# Shaping a nanobody against a Saprospirales lipocalin-like protein

A phenylalanine on a target loop sat at the heart of this site, flanked by other hydrophobic residues, with a cluster of aspartates nearby. The target was a lipocalin-like domain-containing protein from a Saprospirales bacterium, and the binder was a nanobody.

Target: MFASCGDDTEDCSAGLYGDDCENRLQDLYIGTWSGDDCDGDPYSIVISGGDTAEDIVILNGGLEIQGKATSQTMFDIPTQTLTEPVFQLEVTIVGDGTLLEDGTISFTATVTSAFGGGTCTNIMTKQ

Starting nanobody: QVQLQESGGGLVQAGGSLRLSCAASGTTLSDEFSGWYRQAPGKEREFVATIYYGDATRYADSVKGRFTISRDNAKNTVYLQMNSLKPEDTAVYYCAVQDSQYIRNVRYEAYWGQGTQVTVSS

Nothing was measured in a lab: all structures were modelled, and each effect was called from the computed interface. Numbering is sequential along each chain rather than an antibody scheme. Every mutation was made in the binder, on the best design so far (the reference).

## Mutant 1: p.Ser100Arg, p.Tyr108Phe

In CDR3, Ser100 had no steady contact, while Tyr108 lay against target Gly61, Leu63, Glu84 and Val91. With both mutations in place, the target was predicted to be engaged better, making this the reference. Phe108 met target Leu63, Glu84 and Ile93, and Arg100 stayed free. Dropping the hydroxyl may have suited this largely greasy patch, though neither change was tested alone.

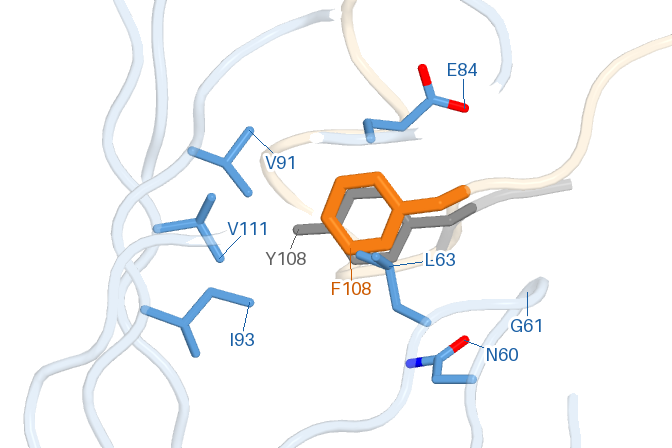
p.Tyr108Phe near target Leu63, Glu84, Val91 and Ile93, with the old side chain gray, the new one orange and target residues blue. These views use one predicted model apiece and draw its polar contacts as dashes; the text counts only contacts that most of the models share.

## Mutant 2: p.Tyr52Lys, p.Arg107Gly

Tyr52 in CDR2 touched target Phe87, Leu89 and Phe115 and hydrogen-bonded to that loop region's backbone; Arg107 in CDR3 lay against target Tyr43 and salt-bridged to Asp37. The variant was predicted to lose a great deal of affinity and was dropped. The model could not place it reliably, perhaps because an aromatic anchor and a charged anchor vanished together.

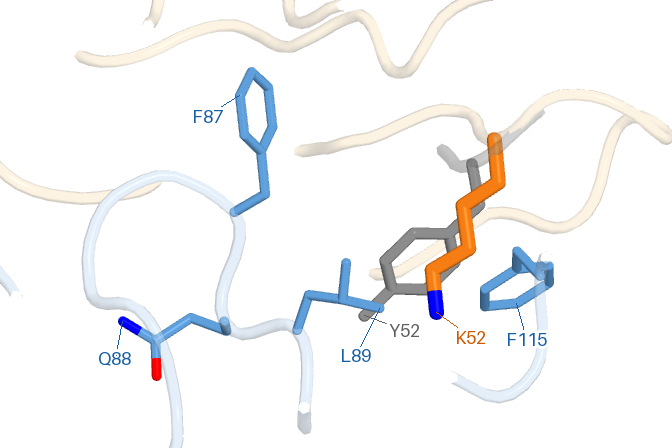
p.Tyr52Lys with target Phe87, Gln88, Leu89 and Phe115.

## Mutant 3: p.Tyr53Trp, p.Phe108Asn

Tyr53 in CDR2 only grazed target Phe115, while Phe108 covered target Leu63, Glu84 and Ile93. The computed effect on binding was a reduction, so the reference stood. Trp53 remained marginal, and Asn108 shifted to target Gly61 and Val86. A small amide probably made a poor substitute for the ring.

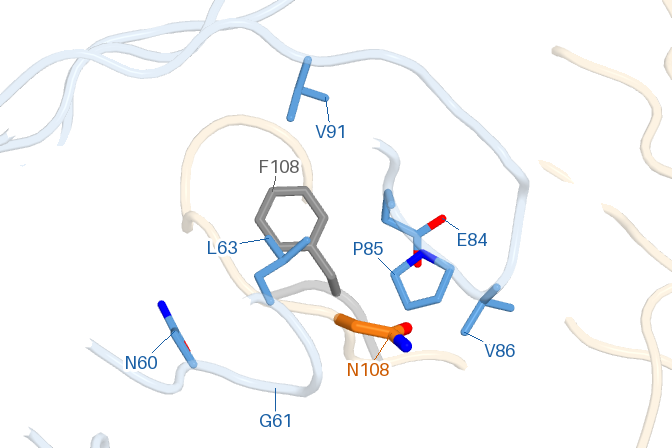
p.Phe108Asn with target Gly61, Leu63, Glu84 and Val86.

## Mutant 4: p.Gly35Ile

Gly35 in CDR1 brushed target Phe87. With isoleucine there, modelled engagement was worse, and the mutation was discarded. Ile35 reached the ring, but binder Ala96 lost it, suggesting that the added bulk crowded its cradle.

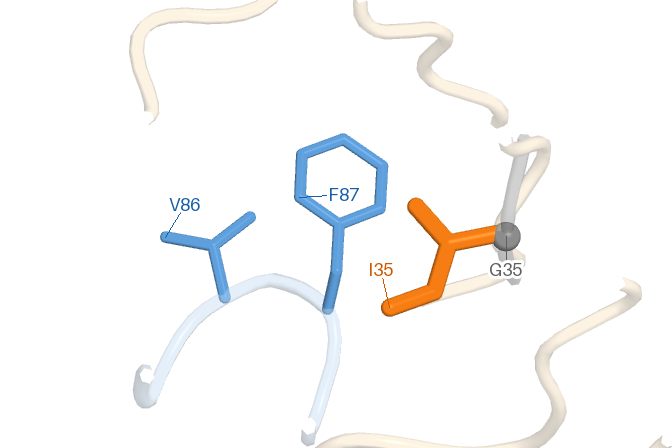
p.Gly35Ile with target Val86 and Phe87.

## Mutant 5: p.Glu109Tyr

Glu109 in CDR3 hardly reached target Gly61. The variant was expected to lose affinity and was not kept. Tyr109 found no steady partner, and the contacts offered no clear explanation.

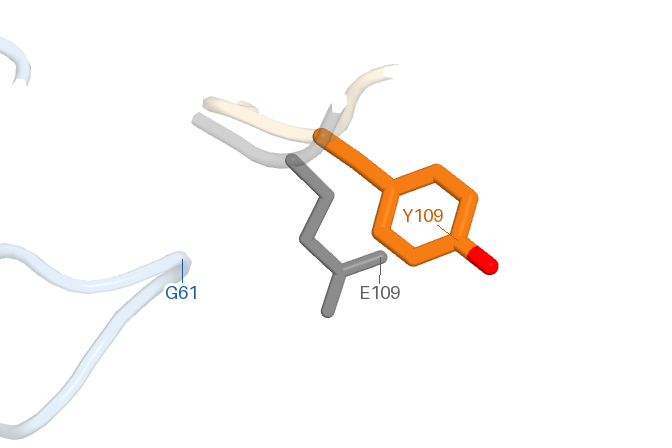
p.Glu109Tyr with target Gly61.

## Mutant 6: p.Tyr102Trp, p.Arg104His, p.Phe108Trp

In CDR3, Tyr102 skimmed target Glu84, Phe87 and Leu89, Arg104 salt-bridged to target Asp39, and Phe108 sat on the Leu63 patch. The predicted effect was weaker binding, leaving the reference unchanged. Trp102 made no steady contact, Trp108 still covered the patch, and His104 touched target Gly118 with no salt bridge. The lost charge was one plausible cause.

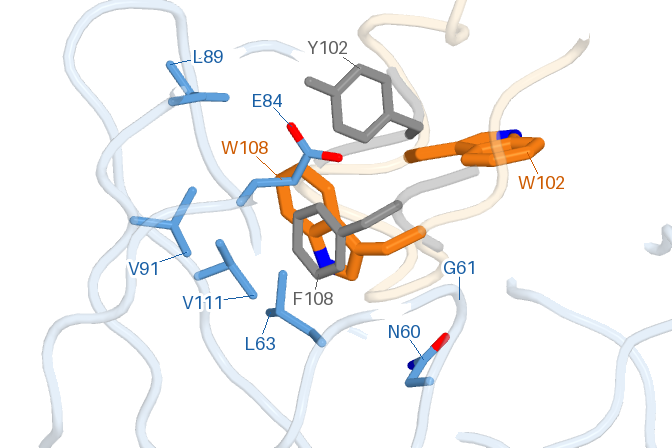
p.Phe108Trp and p.Tyr102Trp with target Asn60, Leu63, Glu84, Leu89 and Val91.

## Mutant 7: p.Tyr102Trp

This time Tyr102, with its faint contacts to target Glu84, Phe87 and Leu89, was changed alone. The target was predicted to be engaged about as well as before, and the reference stayed. Trp102 again had no steady partner, so mutant 6's loss probably came from position 104, position 108 or both.

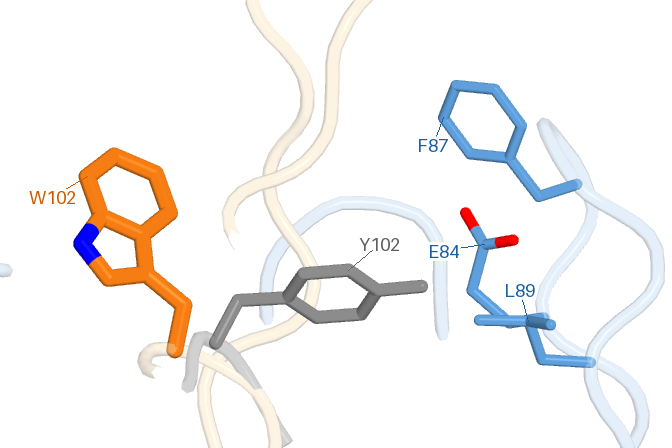
p.Tyr102Trp with target Glu84, Phe87 and Leu89.

## Mutant 8: p.Tyr102Lys

The same lightly engaged tyrosine became lysine. The variant was predicted to gain affinity and became the reference. Lys102 formed salt bridges with target Asp37, Asp39 and Asp41. A flexible cation apparently exploited an acidic cluster that neither aromatic had used.

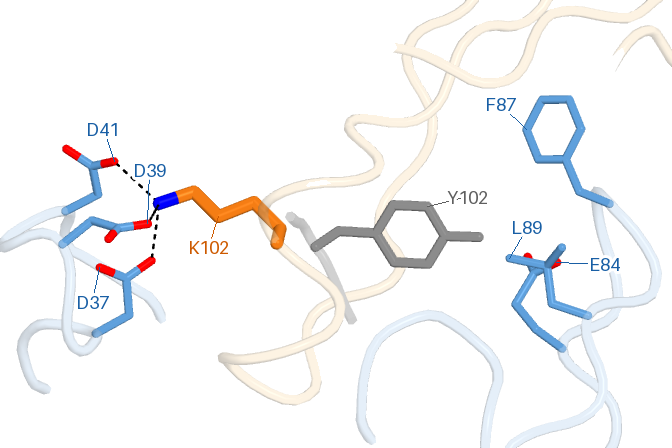
p.Tyr102Lys with target Asp37, Asp39, Asp41, Glu84, Phe87 and Leu89.

## Mutant 9: p.Tyr52Asp, p.Gln98Met

Tyr52 lay across target Phe87, Leu89 and Phe115; Gln98 in CDR3 touched Phe87 and hydrogen-bonded to target Glu84. The modelled effect on binding was a reduction, and the pair was set aside. Asp52 lost contact, while Met98 reached the hydrophobic residues the tyrosine had covered. That evidently did not compensate for the missing ring and its backbone hydrogen bond.

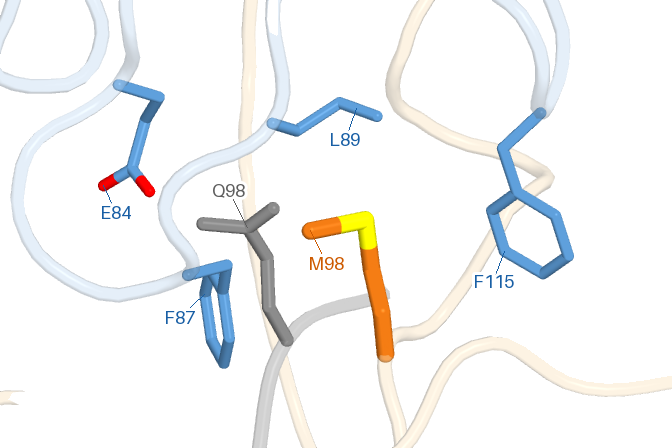
p.Gln98Met with target Glu84, Phe87, Leu89 and Phe115.

## Mutant 10: p.Gln98Arg, p.Arg104Tyr

Gln98 contacted target Glu84 and Phe87, while Arg104 paired with target Asp39 and touched Gly117. With these mutations, computed engagement was worse, so the reference held. Arg98 salt-bridged to Glu84, and Tyr104 met target Val111, Ser113, Gly116 and Gly117. As in mutant 6, giving up the Asp39 salt bridge may have outweighed the new contacts.

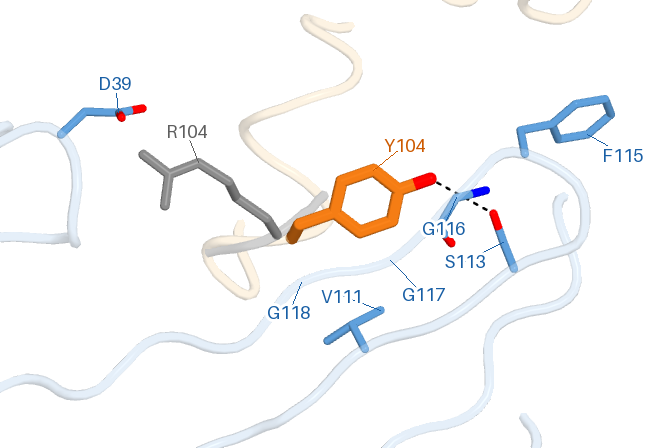
p.Arg104Tyr with target Asp39, Val111, Ser113, Gly116 and Gly117.

## Mutant 11: p.Thr50Ala, p.Arg100Leu, p.Phe108Lys

Thr50 in CDR2 rested on target Phe87, Arg100 by now reached target Phe115, and Phe108 covered target Leu63, Glu84 and Val91. The variant was expected to lose much affinity and was dropped. Ala50 scarcely met Phe87, Leu100 lost contact, and Lys108 hydrogen-bonded to the backbone of target Pro42. Stripping several packing contacts at once was the likely cost.

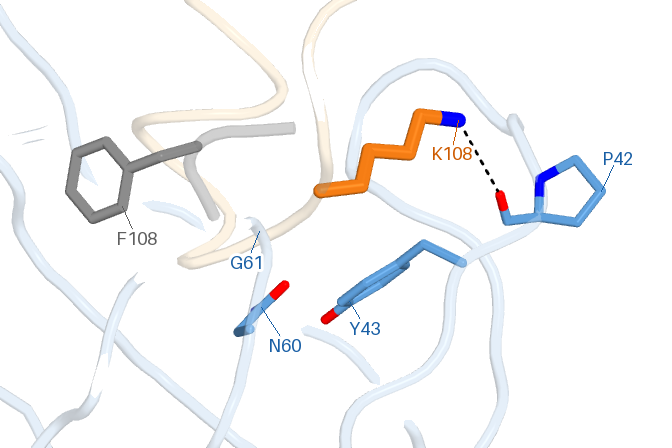
p.Phe108Lys with target Pro42, Tyr43, Asn60 and Gly61, the old binder overlaid on the new pose.

## Mutant 12: p.Thr50Glu

Thr50, against target Phe87, was changed alone. The predicted effect was reduced binding, and the threonine stayed. Glu50 hardly touched the ring, and binder Tyr37 and Tyr52 lost backbone hydrogen bonds to target Val86 and Phe87. A carboxylate beside this hydrophobic loop probably unsettled its seating.

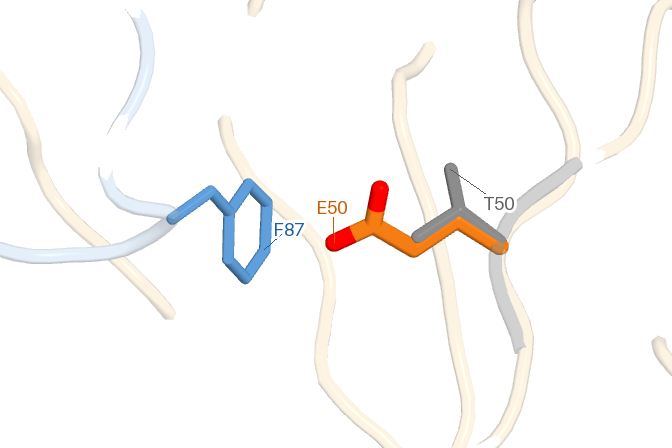
p.Thr50Glu with target Phe87, the old binder overlaid on the new pose.

## Mutant 13: p.Arg58Lys, p.Gln98Tyr, p.Asn105Lys

Arg58 in CDR2 contacted target Gln88 and the Phe87 backbone, Gln98 met target Glu84 and Phe87, and Asn105 in CDR3 touched target Asp37 and hydrogen-bonded to Cys38 and Asp39. With all three in place, the target was predicted to be engaged better, giving a new reference. Lys58 stayed on Gln88, Tyr98 lay against Phe87, and Lys105 salt-bridged to target Asp37, Asp39 and Asp41. Charge pairing and aromatic packing could both have contributed.

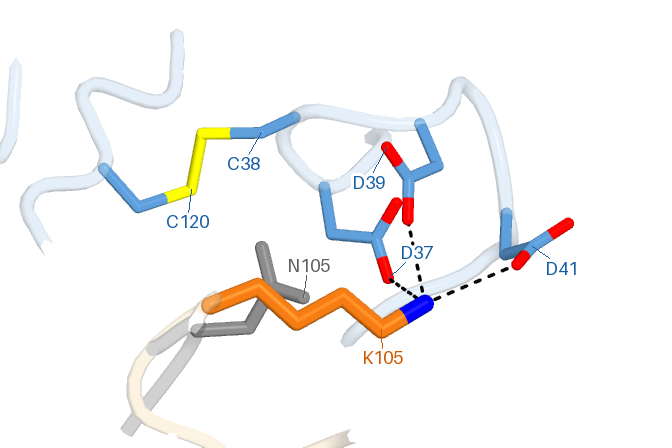
p.Asn105Lys with target Asp37, Cys38, Asp39, Asp41 and Cys120.

## Mutant 14: p.Ser34Ala, p.Thr50Ile

Ser34 in CDR1 grazed target Phe87, and Thr50 rested on it. The variant was predicted to gain affinity, and both mutations were carried forward. Ala34 remained peripheral, while Ile50 spanned target Phe87 and Gln88. A larger nonpolar side chain plausibly fitted where alanine and glutamate had made little contact, though isoleucine was not tested alone.

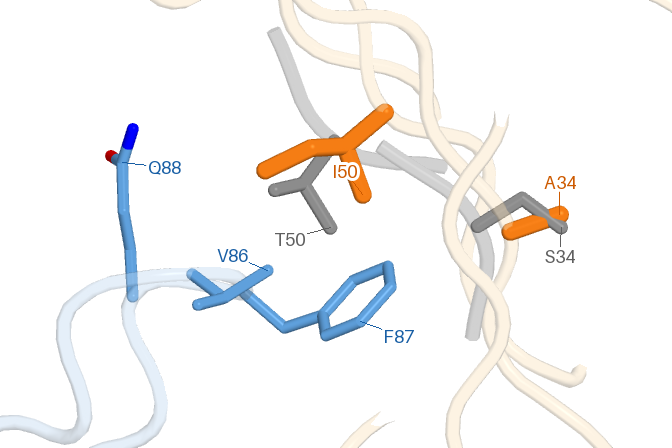
p.Thr50Ile and p.Ser34Ala with target Val86, Phe87 and Gln88.

## Mutant 15: p.Ala34Lys, p.Lys105Glu

Ala34 lay at the edge of target Phe87, and Lys105 paired with the target's aspartate cluster. The computed effect on binding was a large reduction, so the reference stood. Lys34 stayed marginal, while Glu105 made hydrogen bonds but sat close to target Asp37 and Asp39. Repulsion was the likely problem, even with binder Lys102 regaining its salt bridges to the cluster.

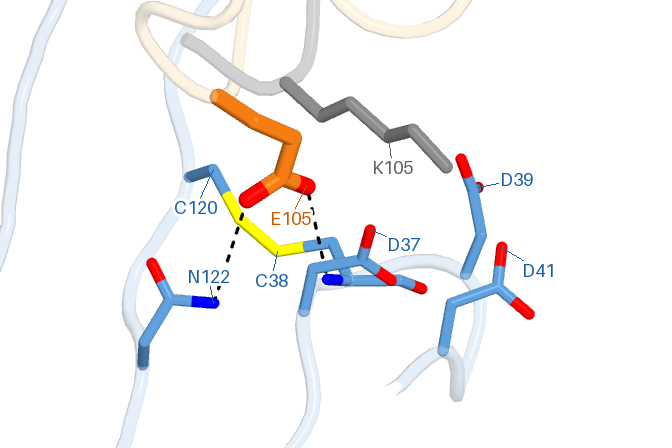
p.Lys105Glu with target Asp37, Cys38, Asp39, Asp41, Cys120 and Asn122.

## Mutant 16: p.Ser30Ile, p.Ala110Pro

Ser30 in CDR1 had no steady contact, and Ala110 in CDR3 brushed target Val86 and Phe87. With both changed, modelled engagement was about the same, and neither was kept. Ile30 stayed free, and Pro110 settled against Val86, apparently adding little.

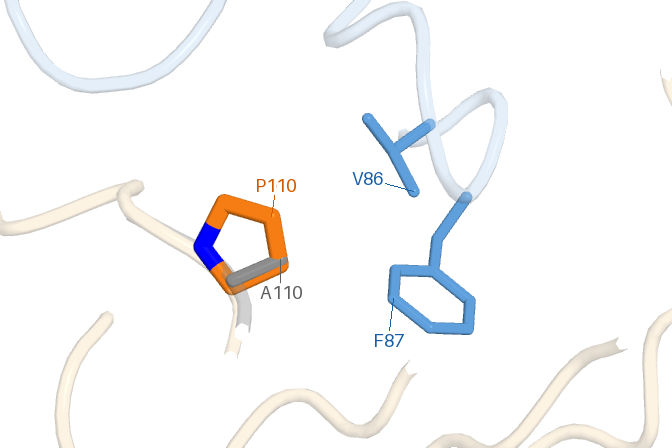
p.Ala110Pro with target Val86 and Phe87.

## What this target wanted

Mutant 14 was the best overall, with a confidently modelled interface and predicted binding far better than the start. It carried p.Ser34Ala, p.Thr50Ile, p.Arg58Lys, p.Gln98Tyr, p.Ser100Arg, p.Tyr102Lys, p.Asn105Lys and p.Tyr108Phe.

Final nanobody: QVQLQESGGGLVQAGGSLRLSCAASGTTLSDEFAGWYRQAPGKEREFVAIIYYGDATKYADSVKGRFTISRDNAKNTVYLQMNSLKPEDTAVYYCAVYDRQKIRKVRFEAYWGQGTQVTVSS

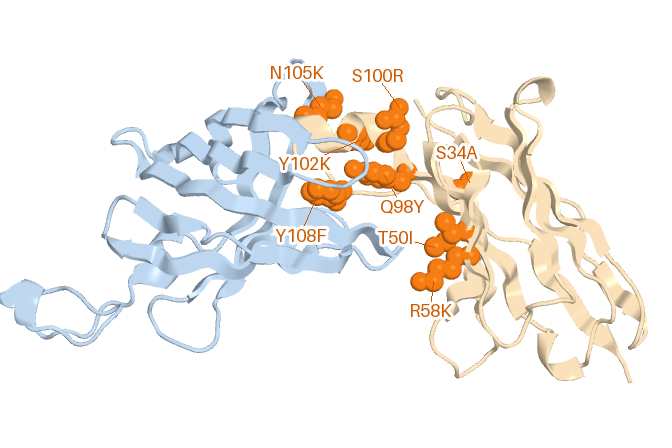
The final complex, with the target pale blue, the binder pale orange and side chains differing from the start as orange spheres.

The predictions favored a snug hydrophobic cradle for target Val86, Phe87, Leu89 and Phe115, built from binder Phe33, Tyr37, Ile50, Tyr52, Ala96, Tyr98, Ile103 and Trp112. Tyr37 and Tyr52 also hydrogen-bonded to the target backbone. Further along, binder Phe108 covered target Leu63 and Val91, and Val106 met target Ala109 and Val111.

They also favored positive charge facing target Asp37, Asp39 and Asp41, supplied by binder Arg104, Lys105 and Arg107. Lys102 helped when introduced, although it had no steady contact in the final model.

The changes to avoid, by these predictions, were bulk at binder position 35, tyrosine at 109 and acid at 50. Combined mutants also argued, less directly, against acid at 105, losing arginine at 104 or 107, and replacing the rings at 52 or 108 with small polar or charged side chains.